Student: How can a nanobody grip a surface that mixes exposed acids and arginines with aromatic and aliphatic patches? The target is the ethanolamine utilization protein EutQ.

Target: MTGVTVTKPSYSAAEDRDFGPAKIEHRTAGTALSKLGTYFMVFQEDFYSDPWQLQYEESIFVIKGQLRIREGDKVTVGDPGDLVVLPKGVIVEYGGDIGTEVVLSITPVNWRDEI

Starting nanobody: QVQLQESGGGLVQAGGSLRLSCTVSGRTFNPYVDGWFRQAAGKGREFVAAMSSPFRSTYHTDSVKGRFTISKDSAKNTMYLQMNSLKPEDTAVYYCAHSDGDALDFAAGKFANWGQGTQVTVSS

Tutor: Charges need partners to repay the water they shed, while nonpolar patches need matching shapes. Every structure and outcome we discuss is computed, not measured. Numbering runs sequentially along each chain, without an antibody scheme. Each step mutates the incumbent, the best binder so far.

Student: Take S52I and S57A in CDR2. S52 has no steady contact, and S57 grazes target D18 and G20. Which way does affinity shift?

Tutor: Upward, by prediction, so both enter the incumbent. I52 still lacks a steady contact, but A57 packs against target R17, and binder Y59 now reaches target D16. Better packing along that loop may explain it, though neither mutation is isolated.

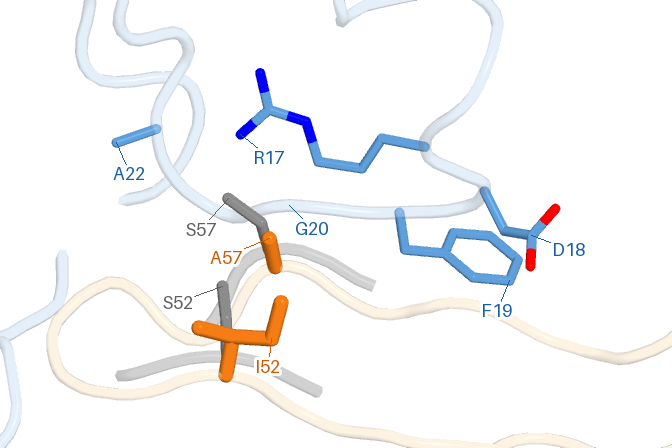
S52I and S57A near target R17, D18 and G20, with old side chains gray, new ones orange and target residues blue. Here and below, any dashes link polar atoms that lie close in one sampled model; the text counts only contacts that most of the models share.

Student: Y32 in CDR1 hydrogen-bonds to target D50, which S53 in CDR2 brushes. How do you rate Y32F with S53E?

Tutor: Very harmful, most likely; no reliable pose emerges. Phenylalanine lacks the bonding hydroxyl, and glutamate puts an acid beside an acid. Either could be responsible.

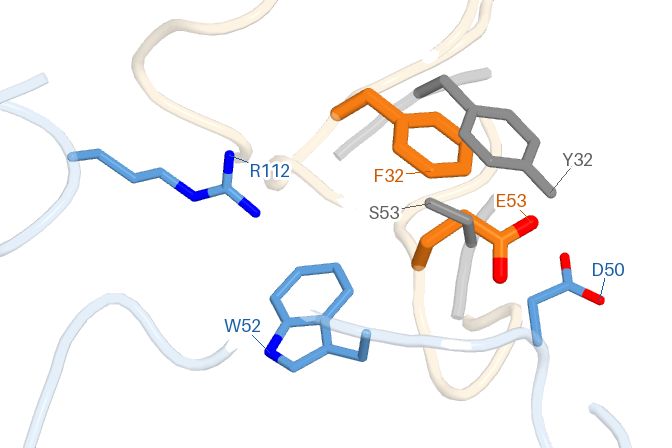
Y32F and S53E with target D50, W52 and R112.

Student: F55 in CDR2 nestles against target A22, I24, M41, S49 and Y94; D102 in CDR3 skims target R112. True or false: F55G with D102L changes binding very little.

Tutor: False; predicted binding deteriorates sharply, leaving the pose uncertain. Glycine would vacate a largely hydrophobic pocket, the likelier cause, although D102L may contribute.

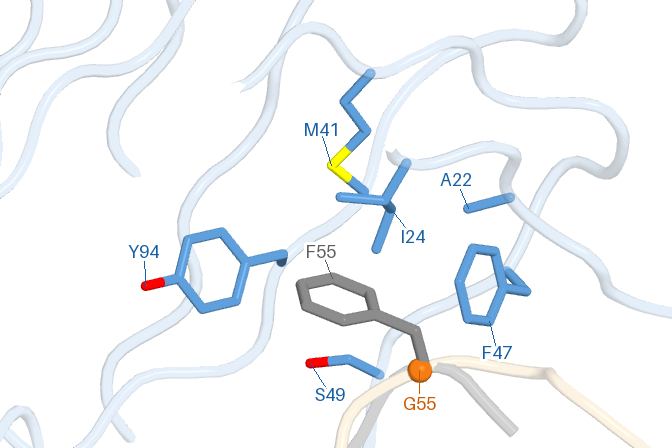
F55G with target A22, I24, M41 and Y94.

Student: P54 in CDR2 rests on target D50 and W52, with a backbone hydrogen bond to D50. Should P54W with D102W, beside target R112, bind worse?

Tutor: Yes, far worse in the model, with no trustworthy pose. Tryptophan may crowd either site, and losing proline could relax a useful loop shape.

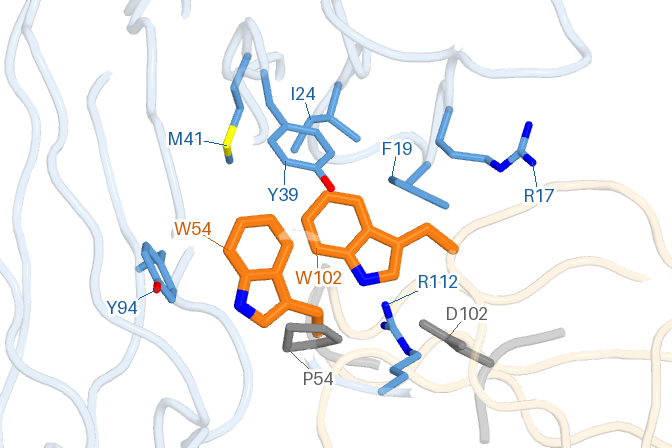
P54W and D102W with target F19, Y94 and R112.

Student: A103 in CDR3 makes no lasting contact. With A103D, is binding tightened or loosened?

Tutor: Seemingly neither, as computed, so the incumbent stays. The aspartate finds no partner and probably remains in water. Binder A57 loses its contact with target R17 at no evident cost.

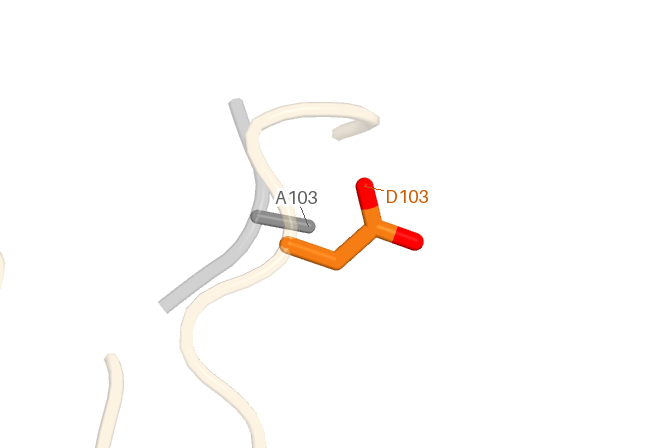
A103D, with no target residue close enough to draw.

Student: F29 in CDR1 lies against target P51 and I91, and F55 occupies its pocket. Predict the direction for F29R with F55N.

Tutor: Steeply downward; affinity likely drops, and the pose is unresolved. Both put polar groups against nonpolar surface, plausibly costing packing and hydration, but their shares cannot be separated.

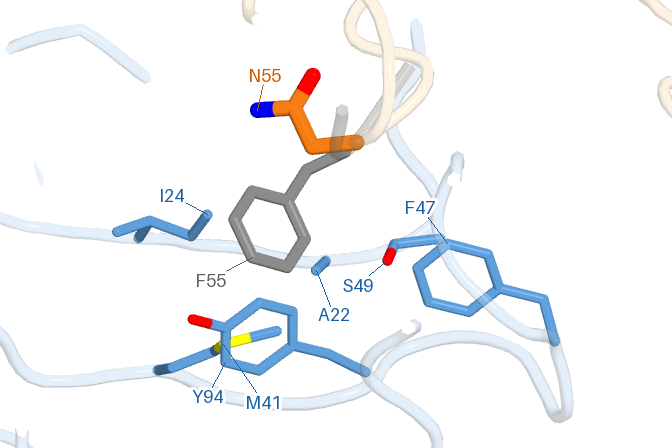
F55N with target I24, M41, F47 and Y94.

Student: Rate F55Y alone, at the pocket lined by target I24, M41 and Y94.

Tutor: Severely harmful, most likely, without a dependable pose. Only a hydroxyl is added, suggesting the pocket lacks either room or a hydrogen-bond partner for it.

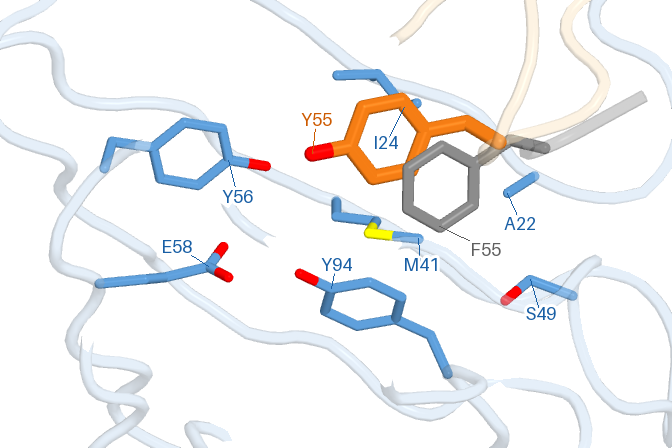
F55Y with target A22, I24, M41 and Y94.

Student: S53 brushes target D50, while P54 sits on D50 and W52. True or false: S53A with P54I makes little difference.

Tutor: False; modelled binding falls greatly, and no convincing pose remains. Isoleucine keeps nonpolar character but lacks proline's ring, so backbone shape may matter. Serine's lost hydroxyl could matter too.

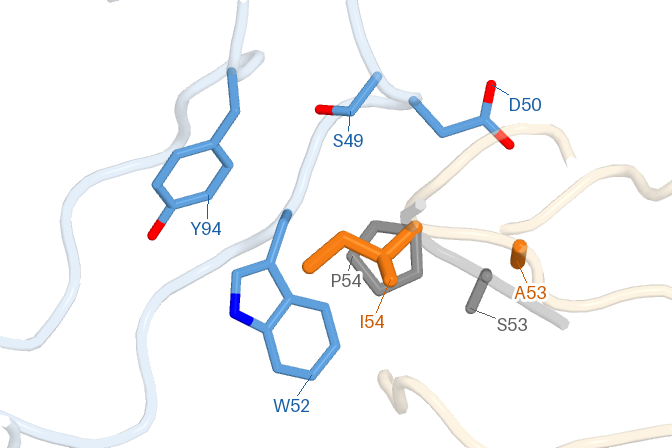
S53A and P54I with target S49, D50 and W52.

Student: Should F55I with D102Y, changing the contacts with the target's pocket and its R112, bind worse?

Tutor: Yes, much worse, with no reliable pose predicted. A short, branched side chain probably cannot fill the space as a flat ring does, though D102Y clouds that reading.

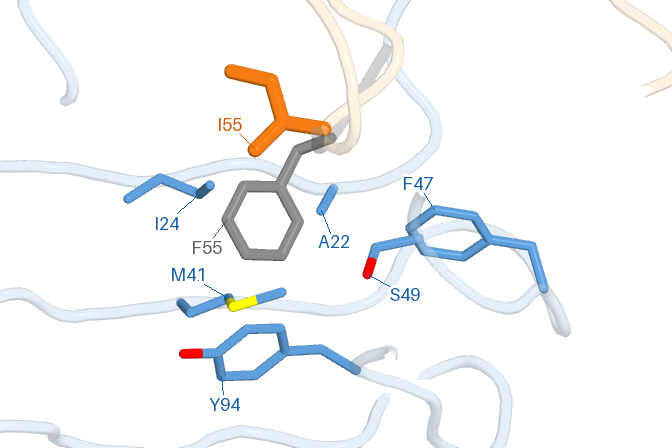
F55I with target A22, I24, M41 and Y94.

Student: Does Y32G, where tyrosine hydrogen-bonds to target D50, tighten or loosen binding?

Tutor: Loosens it greatly, by the look of the prediction, which settles on no pose. This isolates position 32: presumably the hydrogen bond, the ring's support of the loop, or both are needed.

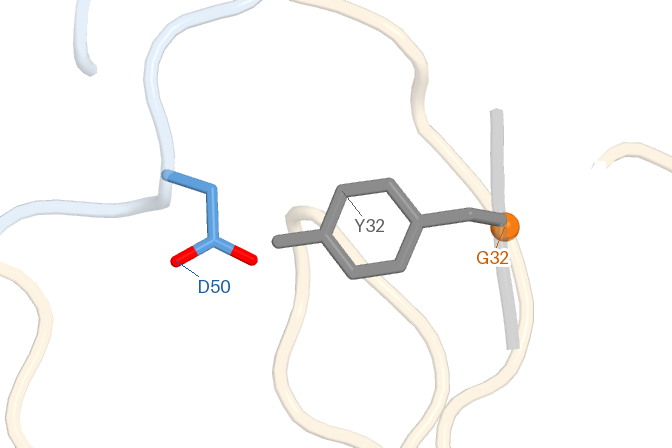
Y32G with target D50.

Student: N30 in CDR1 only just reaches target Q55. Which way does N30L move affinity?

Tutor: Strongly upward, by prediction, and L30 joins the incumbent. Leucine packs against Q55, and binder S53 gains a hydrogen bond to target D50. Leucine sheds water more cheaply than asparagine and may help seat the neighboring loops.

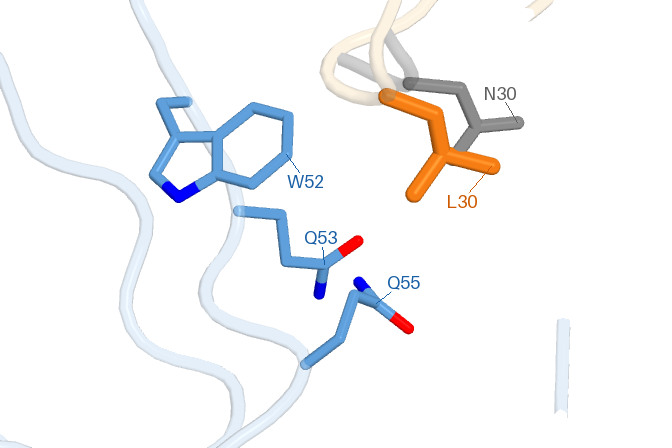
N30L with target W52, Q53 and Q55.

Student: F29 now touches target P51, W52, Q53 and I91, with a backbone hydrogen bond to Q53. Rate F29L.

Tutor: Neutral, most likely, so F29 stays. Leucine keeps the backbone bond and packs against P51, W52 and I91, although binder R56 loses its bond to target Y48's backbone. Aromaticity seems dispensable here.

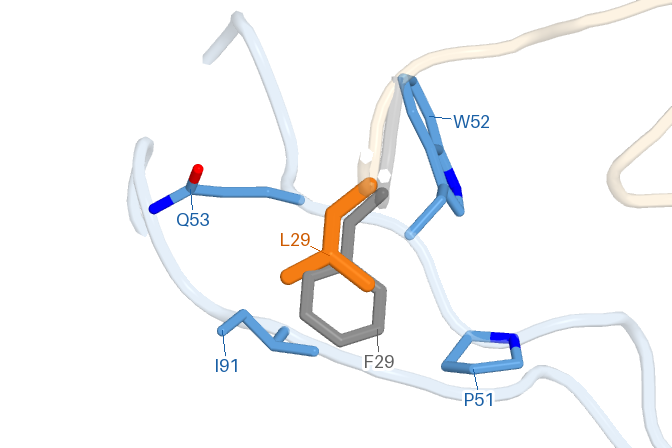
F29L with target P51, W52, Q53 and I91.

Student: P54 lies on target D50 and W52, and F55 on target I24, M41, S49 and Y94. True or false: P54S with F55I hardly changes binding.

Tutor: False; computed binding deteriorates badly, and the pose becomes doubtful. A looser turn and an underfilled pocket are both plausible causes.

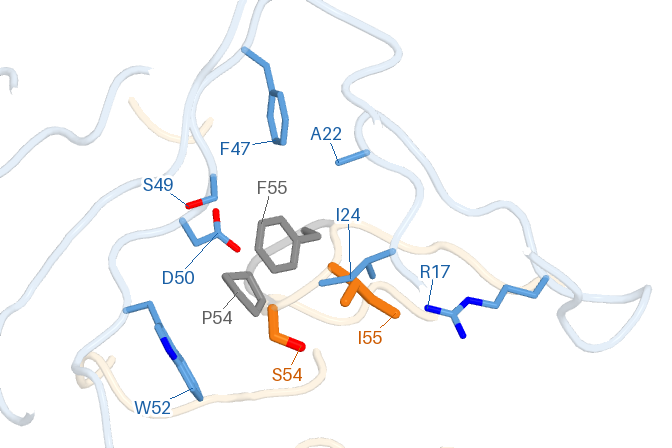
P54S and F55I with target I24, D50 and W52.

Student: Y59 in CDR2 leans on target R17. Should Y59H bind worse?

Tutor: No, about the same is expected, and the incumbent stands. Histidine packs against target D16 and R17 and hydrogen-bonds to D16's backbone, perhaps just compensating for the smaller ring.

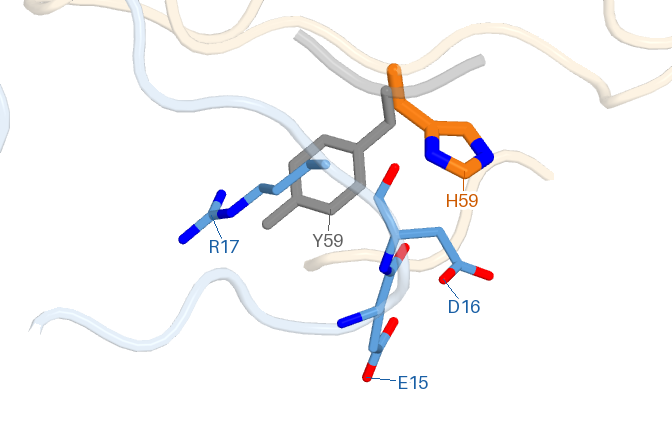
Y59H with target E15, D16 and R17.

Student: With F29I, where phenylalanine covers target P51, W52, Q53 and I91, is binding tightened or loosened?

Tutor: Loosened, in the model. Isoleucine touches only Q53 and loses the backbone bond. Binder S53 and F55 gain some packing, but L30 leaves target Q55, and Y32 and S53 lose their bonds to target D50. Since leucine is tolerated, branching next to the backbone may displace CDR1.

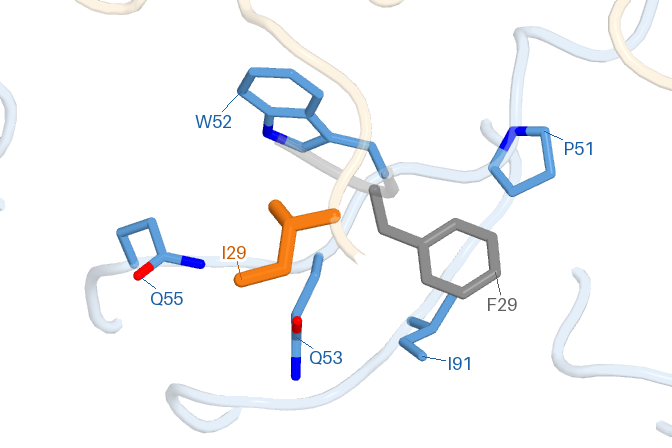
F29I with target P51, W52, Q53 and I91.

Student: Y59 rests on target R17, and D102 now forms a salt bridge with target R112. Predict the direction for Y59R with D102E.

Tutor: Upward; affinity likely rises, and both enter the incumbent. R59 packs against target D16, forms a salt bridge with it and hydrogen-bonds to its backbone. E102 keeps the R112 bridge and adds packing. Binder I52 and L104 engage target R17, while L30 leaves target Q55 and S53 trades its bond to target D50 for packing. Long, complementary charged side chains plausibly help, but neither earns sole credit.

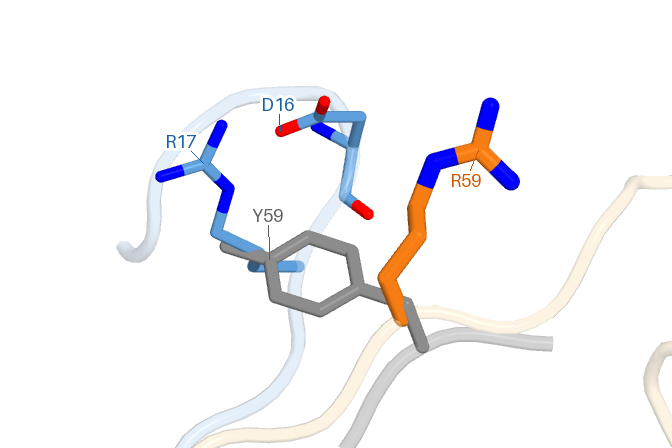
Y59R with target D16 and R17.

Student: F29 now lies on target P51 and I91, still bonded to target Q53; A107 in CDR3 has no steady contact. Rate F29L with A107S.

Tutor: Harmful, most likely, so the incumbent stays. L29 keeps those contacts and adds target W52, L30 regains target Q55, and S107 finds no partner. However, R59 loses its salt bridge, L104 its bond to target R17, and S53 its packing on target D50. F29L looks neutral earlier, so A107S or the changed background may be responsible.

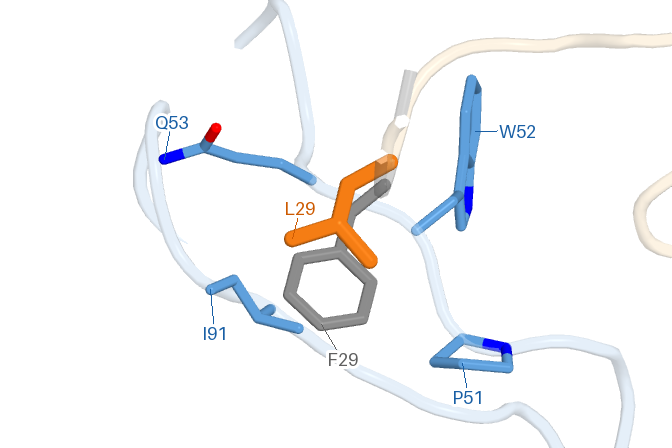
F29L with target P51, W52, Q53 and I91.

Student: R56 in CDR2 packs against target P21, forms a salt bridge with target D50 and bonds to target Y48's backbone; R59 holds target D16. True or false: R56G with R59Y changes little.

Tutor: False; predicted binding deteriorates drastically, with no credible pose. Both salt bridges are removed. Earlier incumbents tolerate Y59, so I suspect R56G more.

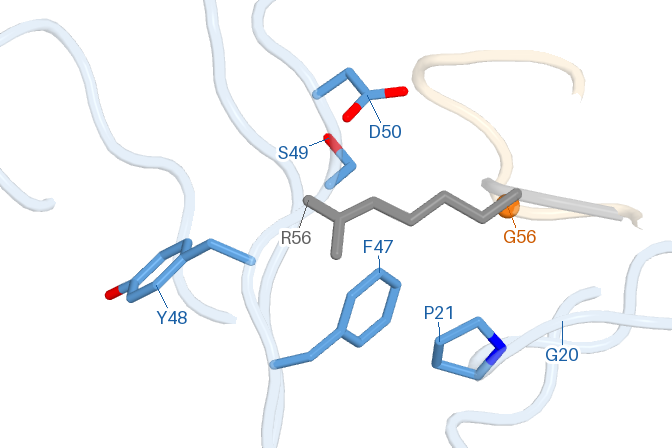
R56G with target P21, Y48 and D50.

Student: Which design comes out best overall?

Tutor: The one carrying N30L, S52I, S57A, Y59R and D102E. It is predicted to bind far better than the start, with a confidently modelled interface.

Final nanobody: QVQLQESGGGLVQAGGSLRLSCTVSGRTFLPYVDGWFRQAAGKGREFVAAMISPFRATRHTDSVKGRFTISKDSAKNTMYLQMNSLKPEDTAVYYCAHSDGEALDFAAGKFANWGQGTQVTVSS

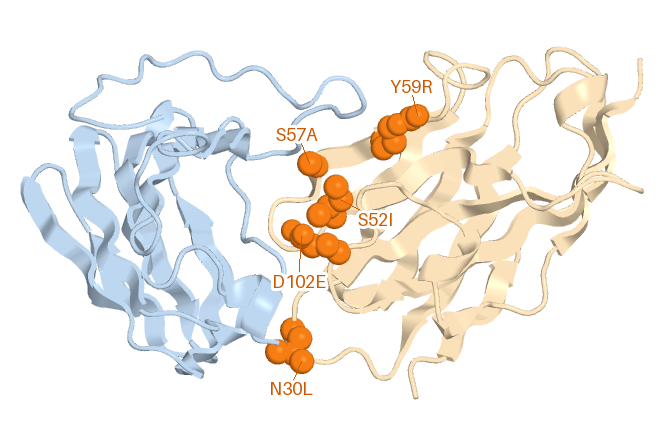
The whole final complex, with the target pale blue, the binder pale orange and side chains that differ from the start as orange spheres.

Student: What does this target want from a binder?

Tutor: The predictions favor phenylalanine at binder position 55, in the pocket of target I24, M41 and Y94. They favor surrounding target D50 with binder Y32's hydroxyl, P54's backbone and the positive charges of R56 and framework K72, though K72 is never varied and P54 and R56 change only in pairs.

In CDR1, they favor phenylalanine at 29 against target P51 and I91, with leucine a conditional substitute. Leucine at 30 gives the largest predicted gain from a single mutation, although its contact with target Q55 does not persist. At the edges, they favor two pairs: I52 with A57, near target R17, and R59 with E102, opposite target D16 and R112.

They argue against even an added hydroxyl at 55, glycine at 32 and isoleucine at 29, and, less certainly, against replacing P54 or R56 or placing an acid beside target D50.